A binder to this site must cover a greasy patch on a helical surface while accommodating the glutamines and acidic side chains around it, which are costly to strip of water unless they get polar partners. The site belongs to a HEAT repeat domain-containing protein from Chromobacterium vaccinii, and the binder is a nanobody. Nothing here is measured: the structures are predicted, and each effect on binding is inferred from how a model scores the interface.

Target sequence: MQFLPEENYSKEEAKVISKSDDKLLICKMLTSLSNIDDFEWTQSFLLTHIGDEDLDINRCAIYGLAGVARNFGKIDKMKFQQAVLDIPAKHAEELEGVIQDALDDFAIYTQHGRLG

Starting nanobody: QVQLQESGGGLVQAGGSLRLSCAASGRTDSIDEVGWFRQAPGKEREFVAAIFVRLGVTKYVDSVKGRFTISRDNSKNTVYLEMNSLKPEDTAVYYCGAILSFRVRYYRPSSYDYWGQGTQVTVSS

Co-folded model of the target and the binder:
Amino acid sequence: MQFLPEENYSKEEAKVISKSDDKLLICKMLTSLSNIDDFEWTQSFLLTHIGDEDLDINRCAIYGLAGVARNFGKIDKMKFQQAVLDIPAKHAEELEGVIQDALDDFAIYTQHGRLG
Amino acid sequence: QVQLQESGGGLVQAGGSLRLSCAASGRTDSIDEVGWFRQAPGKEREFVAAIFVRLGVTKYVDSVKGRFTISRDNSKNTVYLEMNSLKPEDTAVYYCGAILSFRVRYYRPSSYDYWGQGTQVTVSS
């Protein structure tokens, strides 16, 4: 089933929100960001948040990238893998499941999935 | 399905160098990560270095950064650990391990699907 996300945030709004101290709003923005019609910008912006010191921000950025794969039908899997290798070890323990789920989603939505 | 064999261990004086080899056979095209671990008597097997063979990314434990280098052969069936400026505390049995899929917890032994038998490195004062 194809889901078309609502257009909730501009690039400029995303930049402002990302600098705020409102974690819930940041996560809402990151998970919705794939509705911006600019694959390269959106993927790059989300990738920069994978290394955040806050565990929840990391998780939401990964969810956002799964959304990019779903909405655009493409993702740079190698850049994703390189980015998650730079997260702090303390977060890697908590995020491995989320990371593996995202990699599975990439395979499904970019037409590399065998069963999808 | 994958066999790993370490070699290159031995006795060396402090400040010396050794190069360990991890030769892989079997379904080697399935390997995503190769890691080196070490185990001193009475201690747990600890992470030393890893290489993500498809990405070309290398990782090291802090105590070996600048002294050890992990690399792979162009044939892609052998991974090396070049150990320079060796210290007595580097004395251990060194094991190589392989992971068949991408894992972010490369530093944990439990992530590894296959192991070699180990090679002894002894660094004397």
């Amino acid at each position: 089933m194809q889901f078309l996300p609502e257009e909730n945030y501009s690039k400029e709004e995303a930049k402002v929100i990302s600098k705020s101290d409102d974690k819930l709003l940041i996560c809402k923005m990151l998970t919705s960001l794939s509705n911006i019609d600019d694959f390269e910008w959106t993927q790059s912006f989300l990738l920069t948040h994978i290394g955040d010191e806050d565990l929840d921000i990391n998780r939401c950025a990964i969810y956002g990238l799964a959304g990019v794969a779903r909405n655009f039908g493409k993702i740079d899997k190698m850049k994703f893998q390189q980015a998650v290798l730079d997260i702090p070890a303390k977060h890697a323990e908590e995020l491995e499941g989320v990371i593996q789920d995202a990699l599975d989603d990439f395979a499904i939505y970019t037409q590399h999935g065998r069963l999808g | 399905q994958v066999q790993l064999q370490e070699s290159g261990g031995g006795l060396v004086q402090a400040g010396g160098s050794l190069r360990l080899s991890c030769a892989a056979s079997g379904r080697t095209d399935s390997i995503d990560e190769v890691g080196w671990f070490r185990q001193a008597p009475g201690k747990e097997r600890e992470f030393v270095a890893a290489i993500f063979v498809r990405l070309g990314v290398t990782k090291y434990v802090d105590s070996v950064k600048g002294r050890f280098t992990i690399s792979r052969d162009n044939s892609k069936n052998t991974v090396y650990l070049e150990m320079n400026s060796l210290k007595p505390e580097d004395t251990a049995v060194y094991y190589c391990g392989a992971i068949l899929s991408f894992r972010v917890r490369y530093y944990r032994p439990s992530s590894y699907d296959y192991w070699g038998q180990g090679t002894q490195v002894t660094v004397s004062s």

Numbering is sequential along each chain and follows no antibody scheme. Substitutions are always in the binder, and each mutant is built on and compared with the baseline, the best design up to that point.

F102→L changes a CDR3 residue that lies against target Q81, V84 and L85 and hydrogen-bonds through its backbone to Q100. The mutant scores far below the starting design, which remains the baseline. The model cannot place it on the target with confidence. Leucine is hydrophobic too, so the likely shortfall is the size and flat face of the ring.

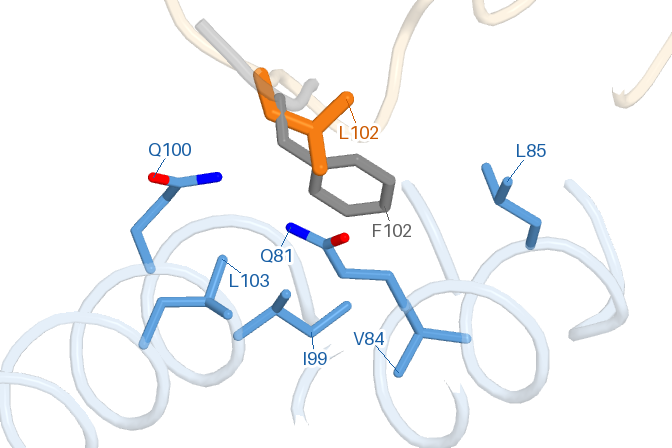
F102→L laid onto the earlier pose near target Q81, V84, L85 and Q100, with the old side chain gray, the new one orange and target residues blue. The close-ups each come from a single predicted structure, whose polar contacts are dashed; the discussion ignores those that don't recur across predictions.

Y106→W enlarges a CDR3 aromatic that rests on target L85. Predicted affinity is lower, and tyrosine stays. Tryptophan still meets L85, and binder R105 gains a hydrogen bond to the backbone of target E93, so the contacts do not explain the drop. The larger ring reaches no additional target residue.

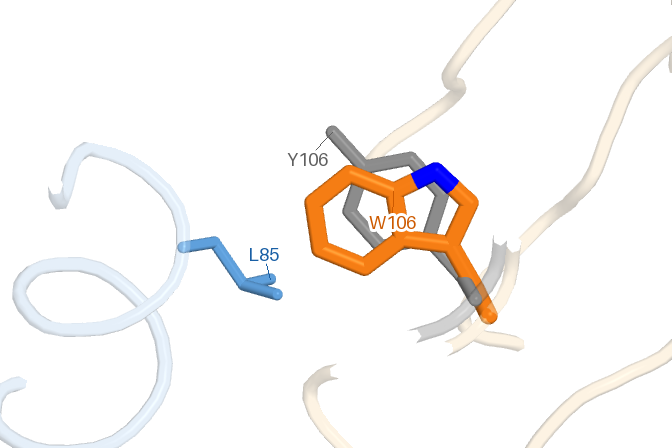
Y106→W beside target L85.

D32→E lengthens an acidic CDR1 side chain that has no consistent contact with the target. This mutant is predicted to bind more tightly and becomes the baseline. Glutamate makes no lasting contact either, so any benefit is presumably indirect, perhaps through the way the loops sit.

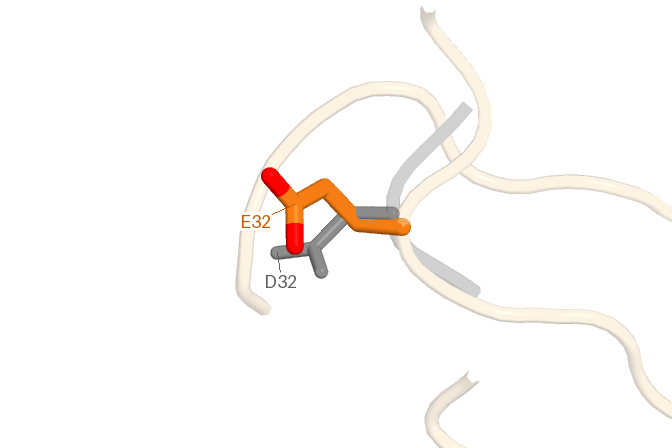
D32→E, with no target residue near enough to draw.

R103→Q removes a positive charge from CDR3, where the arginine only grazes target L85 and E96. The result is inferior by the score and is set aside. Glutamine just brushes E96. Binder V104 gains contact with target A92 but loses V84, the F102 backbone bond to target Q100 disappears, and so does a salt bridge from binder K59 to target D86. These changes suggest that position 103 influences how its neighbours are seated.

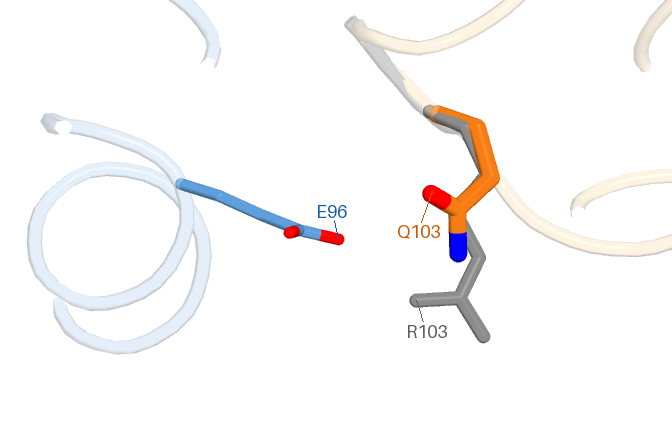
R103→Q beside target E96.

R105→L replaces a CDR3 arginine that lies along target E93 and E96 and forms salt bridges with them. The substitution is expected to enhance affinity and is carried forward. Leucine keeps contact with those glutamates and adds target A92. Exposed salt bridges often yield little once the cost of shedding water is paid, and a compact hydrophobe may gain more by covering the alanine and the aliphatic stems of the glutamates.

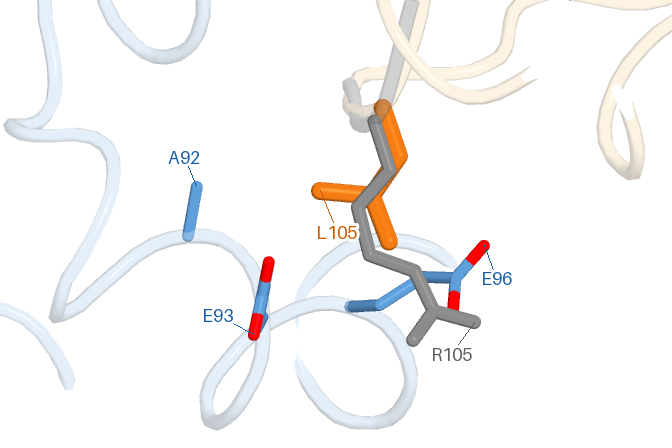
R105→L among target A92, E93 and E96.

R54→E/V57→T/S101→R/R103→S alters CDR2 and CDR3 together. R54 hydrogen-bonds to target Q81 but sits near the like charge of K77, and V57 touches target L85. S101 has no regular partner, while R103 skims target E96 and Q100. The mutant scores above the baseline and replaces it, with all four substitutions kept.

E54 only grazes target M78, but the likely repulsion from K77 is gone. T57, similar in shape to valine, keeps L85 and uses its hydroxyl to bond with target Q82. R101 stays out of contact. S103 hydrogen-bonds to target E96, as does the backbone of binder V104, perhaps because a small neighbour lets the loop settle closer. No single substitution can be given the credit.

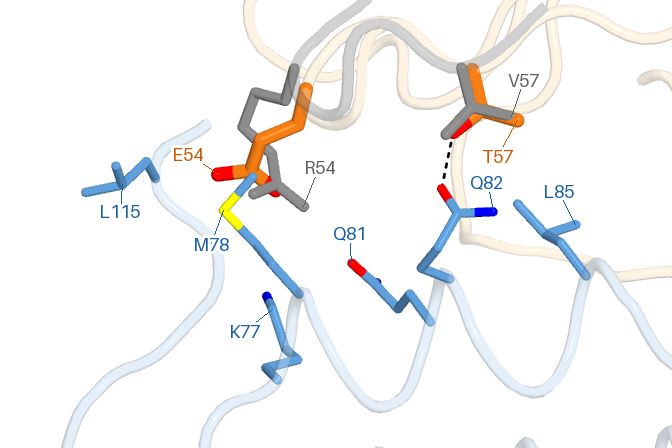
V57→T and R54→E near target K77, M78, Q81, Q82 and L85.

D29→M swaps an acid for a hydrophobe at a CDR1 position with no stable target contact. Predicted affinity is about the same, and the baseline keeps D29. Methionine finds no partner either, which probably explains why such a different side chain matters so little.

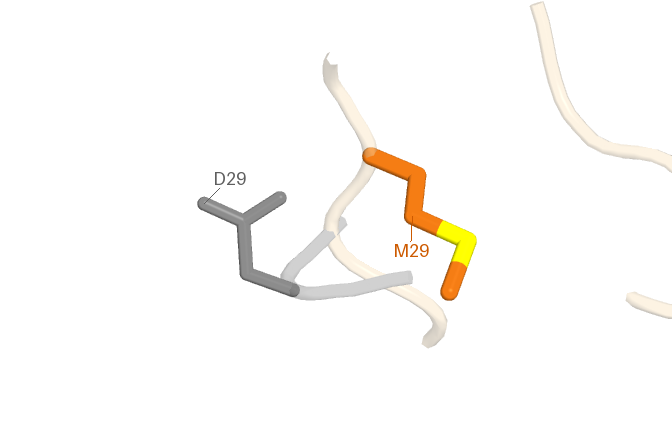
D29→M with the old binder laid onto the new pose and no target residue close enough to draw.

D29→E/F52→W/S103→N/Y106→S combines a substitution away from the interface with others inside it. F52 in CDR2 and Y106 both lean on target L85, and S103 bonds to target E96. The mutant is predicted to bind much more weakly and is dropped. It has no reliable bound arrangement to inspect. Enlarging one ring beside L85 while removing another could spoil the fit there, though asparagine at 103 may also contribute.

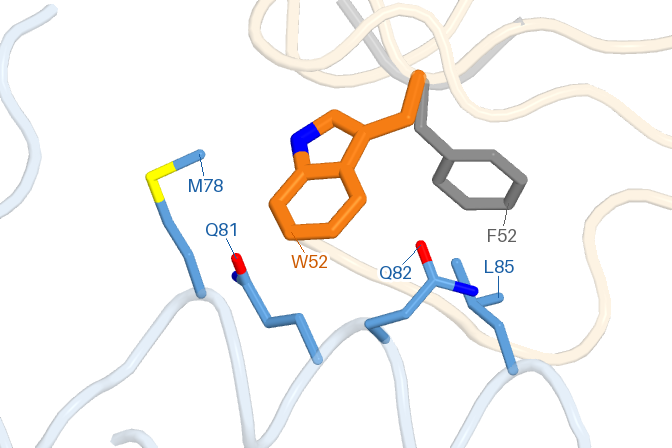
F52→W laid onto the earlier pose near target M78, Q81, Q82 and L85.

Y107→F removes the hydroxyl from a CDR3 tyrosine that, in the current baseline, only lightly touches target A89, A92 and E93. The two designs score about level, so Y107 remains. Phenylalanine settles against A92, while binder K59 loses its salt bridge to target D86. These changes may offset each other or may both be minor.

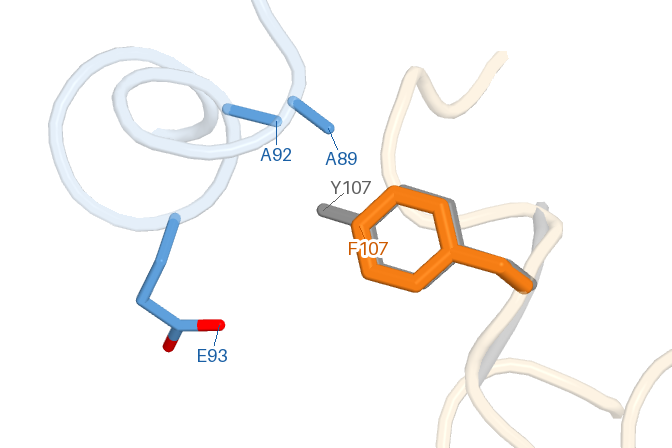
Y107→F beside target A89, A92 and E93.

F52→L/L55→F/T57→S/L105→D reshapes CDR2 and adds an acid to CDR3. In the baseline, F52 and T57 touch target L85, T57 also bonds to Q82, L55 lies on target M78 and Q81, and L105 covers target A92, E93 and E96. This combination is far inferior by the score and is not kept.

L52 now meets Q81 instead of L85, and F55 shifts to target K77 and M78. S57 retains the Q82 bond but loses L85, and binder K59 loses its hydrogen bond to the L85 backbone. D105 sits close to the like charge of E96. New contacts from binder E54 to target K77 (a salt bridge) and from F102 to target I99 do not compensate. Uncovering L85 and pushing acids together are both plausible causes.

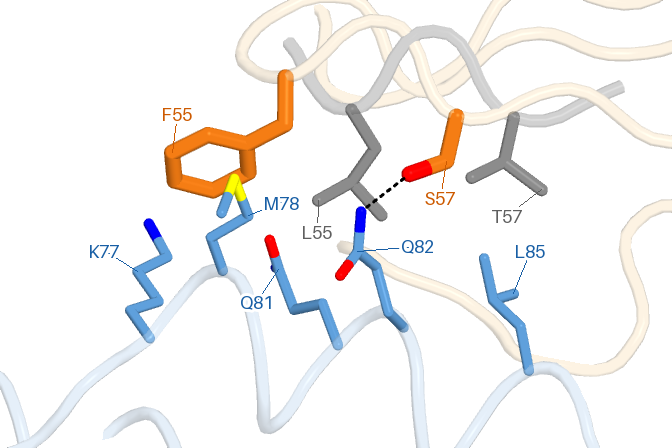
L55→F and T57→S near target K77, M78, Q81, Q82 and L85.

F52→L/L100→V/L105→Y/R108→N changes F52, on target L85, and L105, on target A92, E93 and E96. It also takes in the CDR3 residues L100, which has no steady partner, and R108, now only marginally in touch with target E93. Predicted affinity is much lower, and the baseline stands. The model gives no trustworthy placement. Losing the ring at 52 and adding bulk at 105 are the obvious suspects, but the effects cannot be separated.

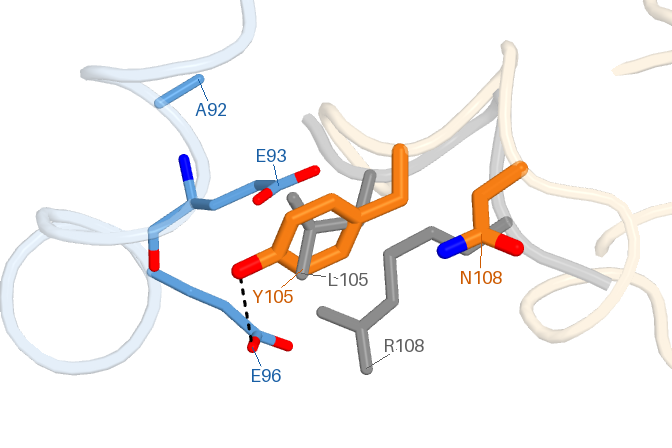
L105→Y and R108→N near target A92, E93 and E96.

L105→R puts the original arginine in place of the leucine covering target A92, E93 and E96. The reversal is expected to reduce affinity, so leucine stays. Arginine lies along the glutamates and hydrogen-bonds to the E93 backbone, but it leaves A92 and forms no salt bridge. Binder K59 also loses its pairing with target D86. Leucine has now outscored arginine in two backgrounds, supporting the inference that nonpolar fit matters more here than opposite charge.

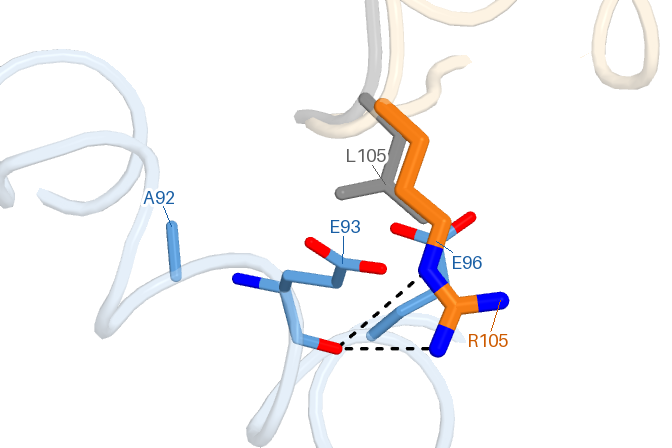
L105→R among target A92, E93 and E96.

K59→V replaces a CDR2 lysine that touches target L85, hydrogen-bonds to its backbone and forms a salt bridge with D86. Predicted binding is essentially unchanged, and K59 is retained. Valine makes no persistent contact, binder Y106 loses L85, and F102 gains target I99. The lysine's interactions appear to be worth little on balance, or else the new F102 contact makes up for them.

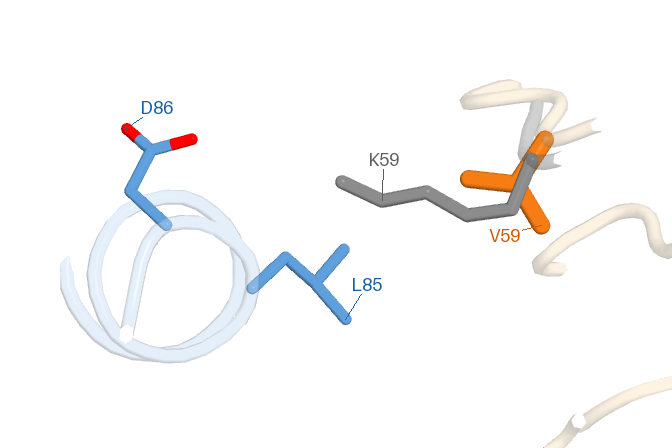
K59→V beside target L85 and D86.

K59→S/S103→R/V104→L/L105→S changes that same lysine on target L85 and D86, together with a run of CDR3. There S103 bonds to target E96, L105 covers A92, E93 and E96, and V104 nestles among V84, A92, E96 and I99, its backbone bonded to E96. The mutant scores far below the baseline and is discarded.

S59 is out of contact, and binder Y106 again loses target L85. R103 touches E96 without serine's hydrogen bond. L104 keeps the backbone bond but trades packing against E96 for L85, and S105 scarcely reaches E96. Since removing the lysine alone was neutral, the CDR3 substitutions are the likelier cause.

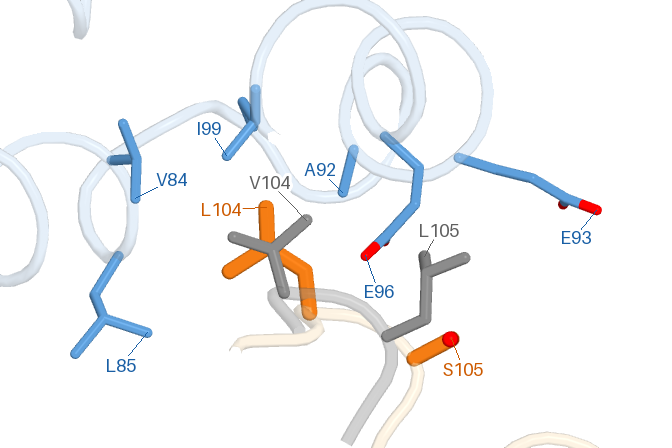
V104→L and L105→S near target V84, L85, A92, E93, E96 and I99.

S30→Q/F52→Q/K59→N/Y107→H places a polar side chain at each of its positions. S30 in CDR1 has no regular contact, F52 rests on target L85, K59 engages target L85 and D86, and Y107 grazes target A89, A92 and E93. A large loss of affinity is predicted, and none of the substitutions is kept. No convincing complex emerges. Positions 59 and 107 each tolerated a different single substitution, so suspicion falls on the polar glutamine at 52, though it is not tested alone.

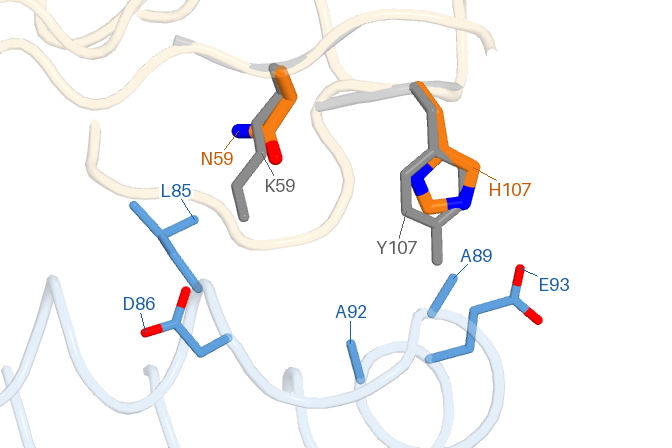
K59→N and Y107→H laid onto the earlier pose near target L85, D86, A89, A92 and E93.

S30→T adds a methyl group to the CDR1 serine, which has no lasting partner on the target. The score shows no real difference, and serine stays. Threonine also fails to engage the target, consistent with a position outside the interface.

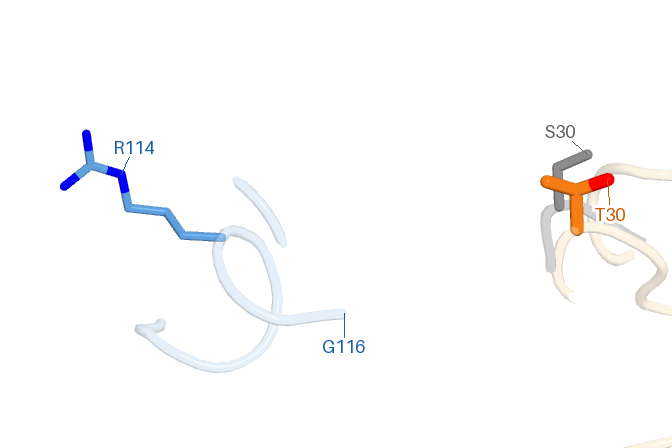
S30→T with target R114 and G116.

E54→L/F102→Y/S103→E/L105→Y alters both contacting loops. E54 brushes target M78. F102 lies against target Q81, V84, L85 and now L103, with its backbone bonded to Q100. S103 bonds to target E96, and L105 covers A92, E93 and E96. The mutant is predicted to bind far more weakly, leaving the baseline in place. Its position on the target is uncertain. A hydroxyl forced into the greasy patch, an acid facing E96 or excess bulk at 105 could each be responsible.

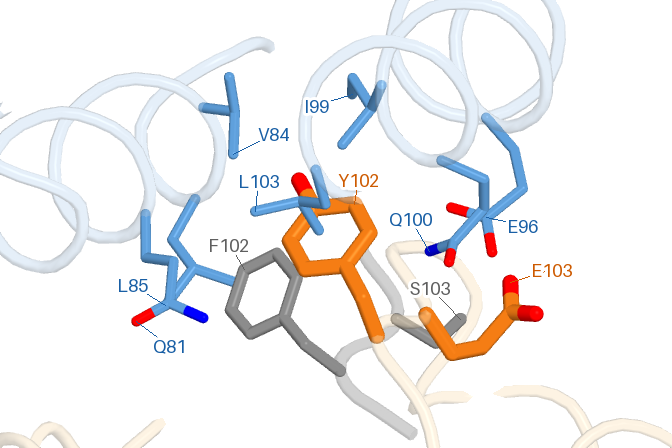
F102→Y and S103→E laid onto the earlier pose near target Q81, V84, L85, E96, Q100 and L103.

The best design overall carries D32→E/R54→E/V57→T/S101→R/R103→S/R105→L. It is far superior to the starting nanobody by the score, and its interface is predicted with confidence.

Final nanobody: QVQLQESGGGLVQAGGSLRLSCAASGRTDSIEEVGWFRQAPGKEREFVAAIFVELGTTKYVDSVKGRFTISRDNSKNTVYLEMNSLKPEDTAVYYCGAILRFSVLYYRPSSYDYWGQGTQVTVSS

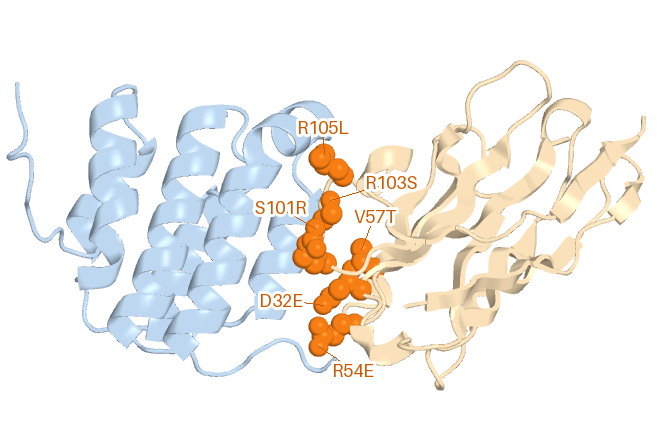
The final complex, with the target pale blue, the binder pale orange and side chains that differ from the start as orange spheres.

The predictions favor a snug nonpolar cover over target L85 and its neighbours. Binder F102 is central, and leucine is a poor substitute for it. F52 and Y106 also lie on L85, V104 fits among target V84, A92 and I99, and L55 covers target M78. Tyrosine is preferred to tryptophan at 106. Every mutant lacking F52 scores far lower, although each carries other substitutions too.

Around this core, the predictions favor leucine at binder position 105, even between glutamates. Small hydroxyl side chains appear to suit 57 and 103, facing target Q82 and E96, and removing the positive charge near target K77 may help, but these gains come as a group. E32 is favored for reasons the contacts do not reveal, while positions 29, 30, 59 and 107 tolerate the single substitutions tried. The modelled results argue against shrinking the ring at 102, placing glutamine at 103 and, less directly, uncovering L85 or bringing an acid close to E96. They also caution against choosing a residue simply because it can form a salt bridge.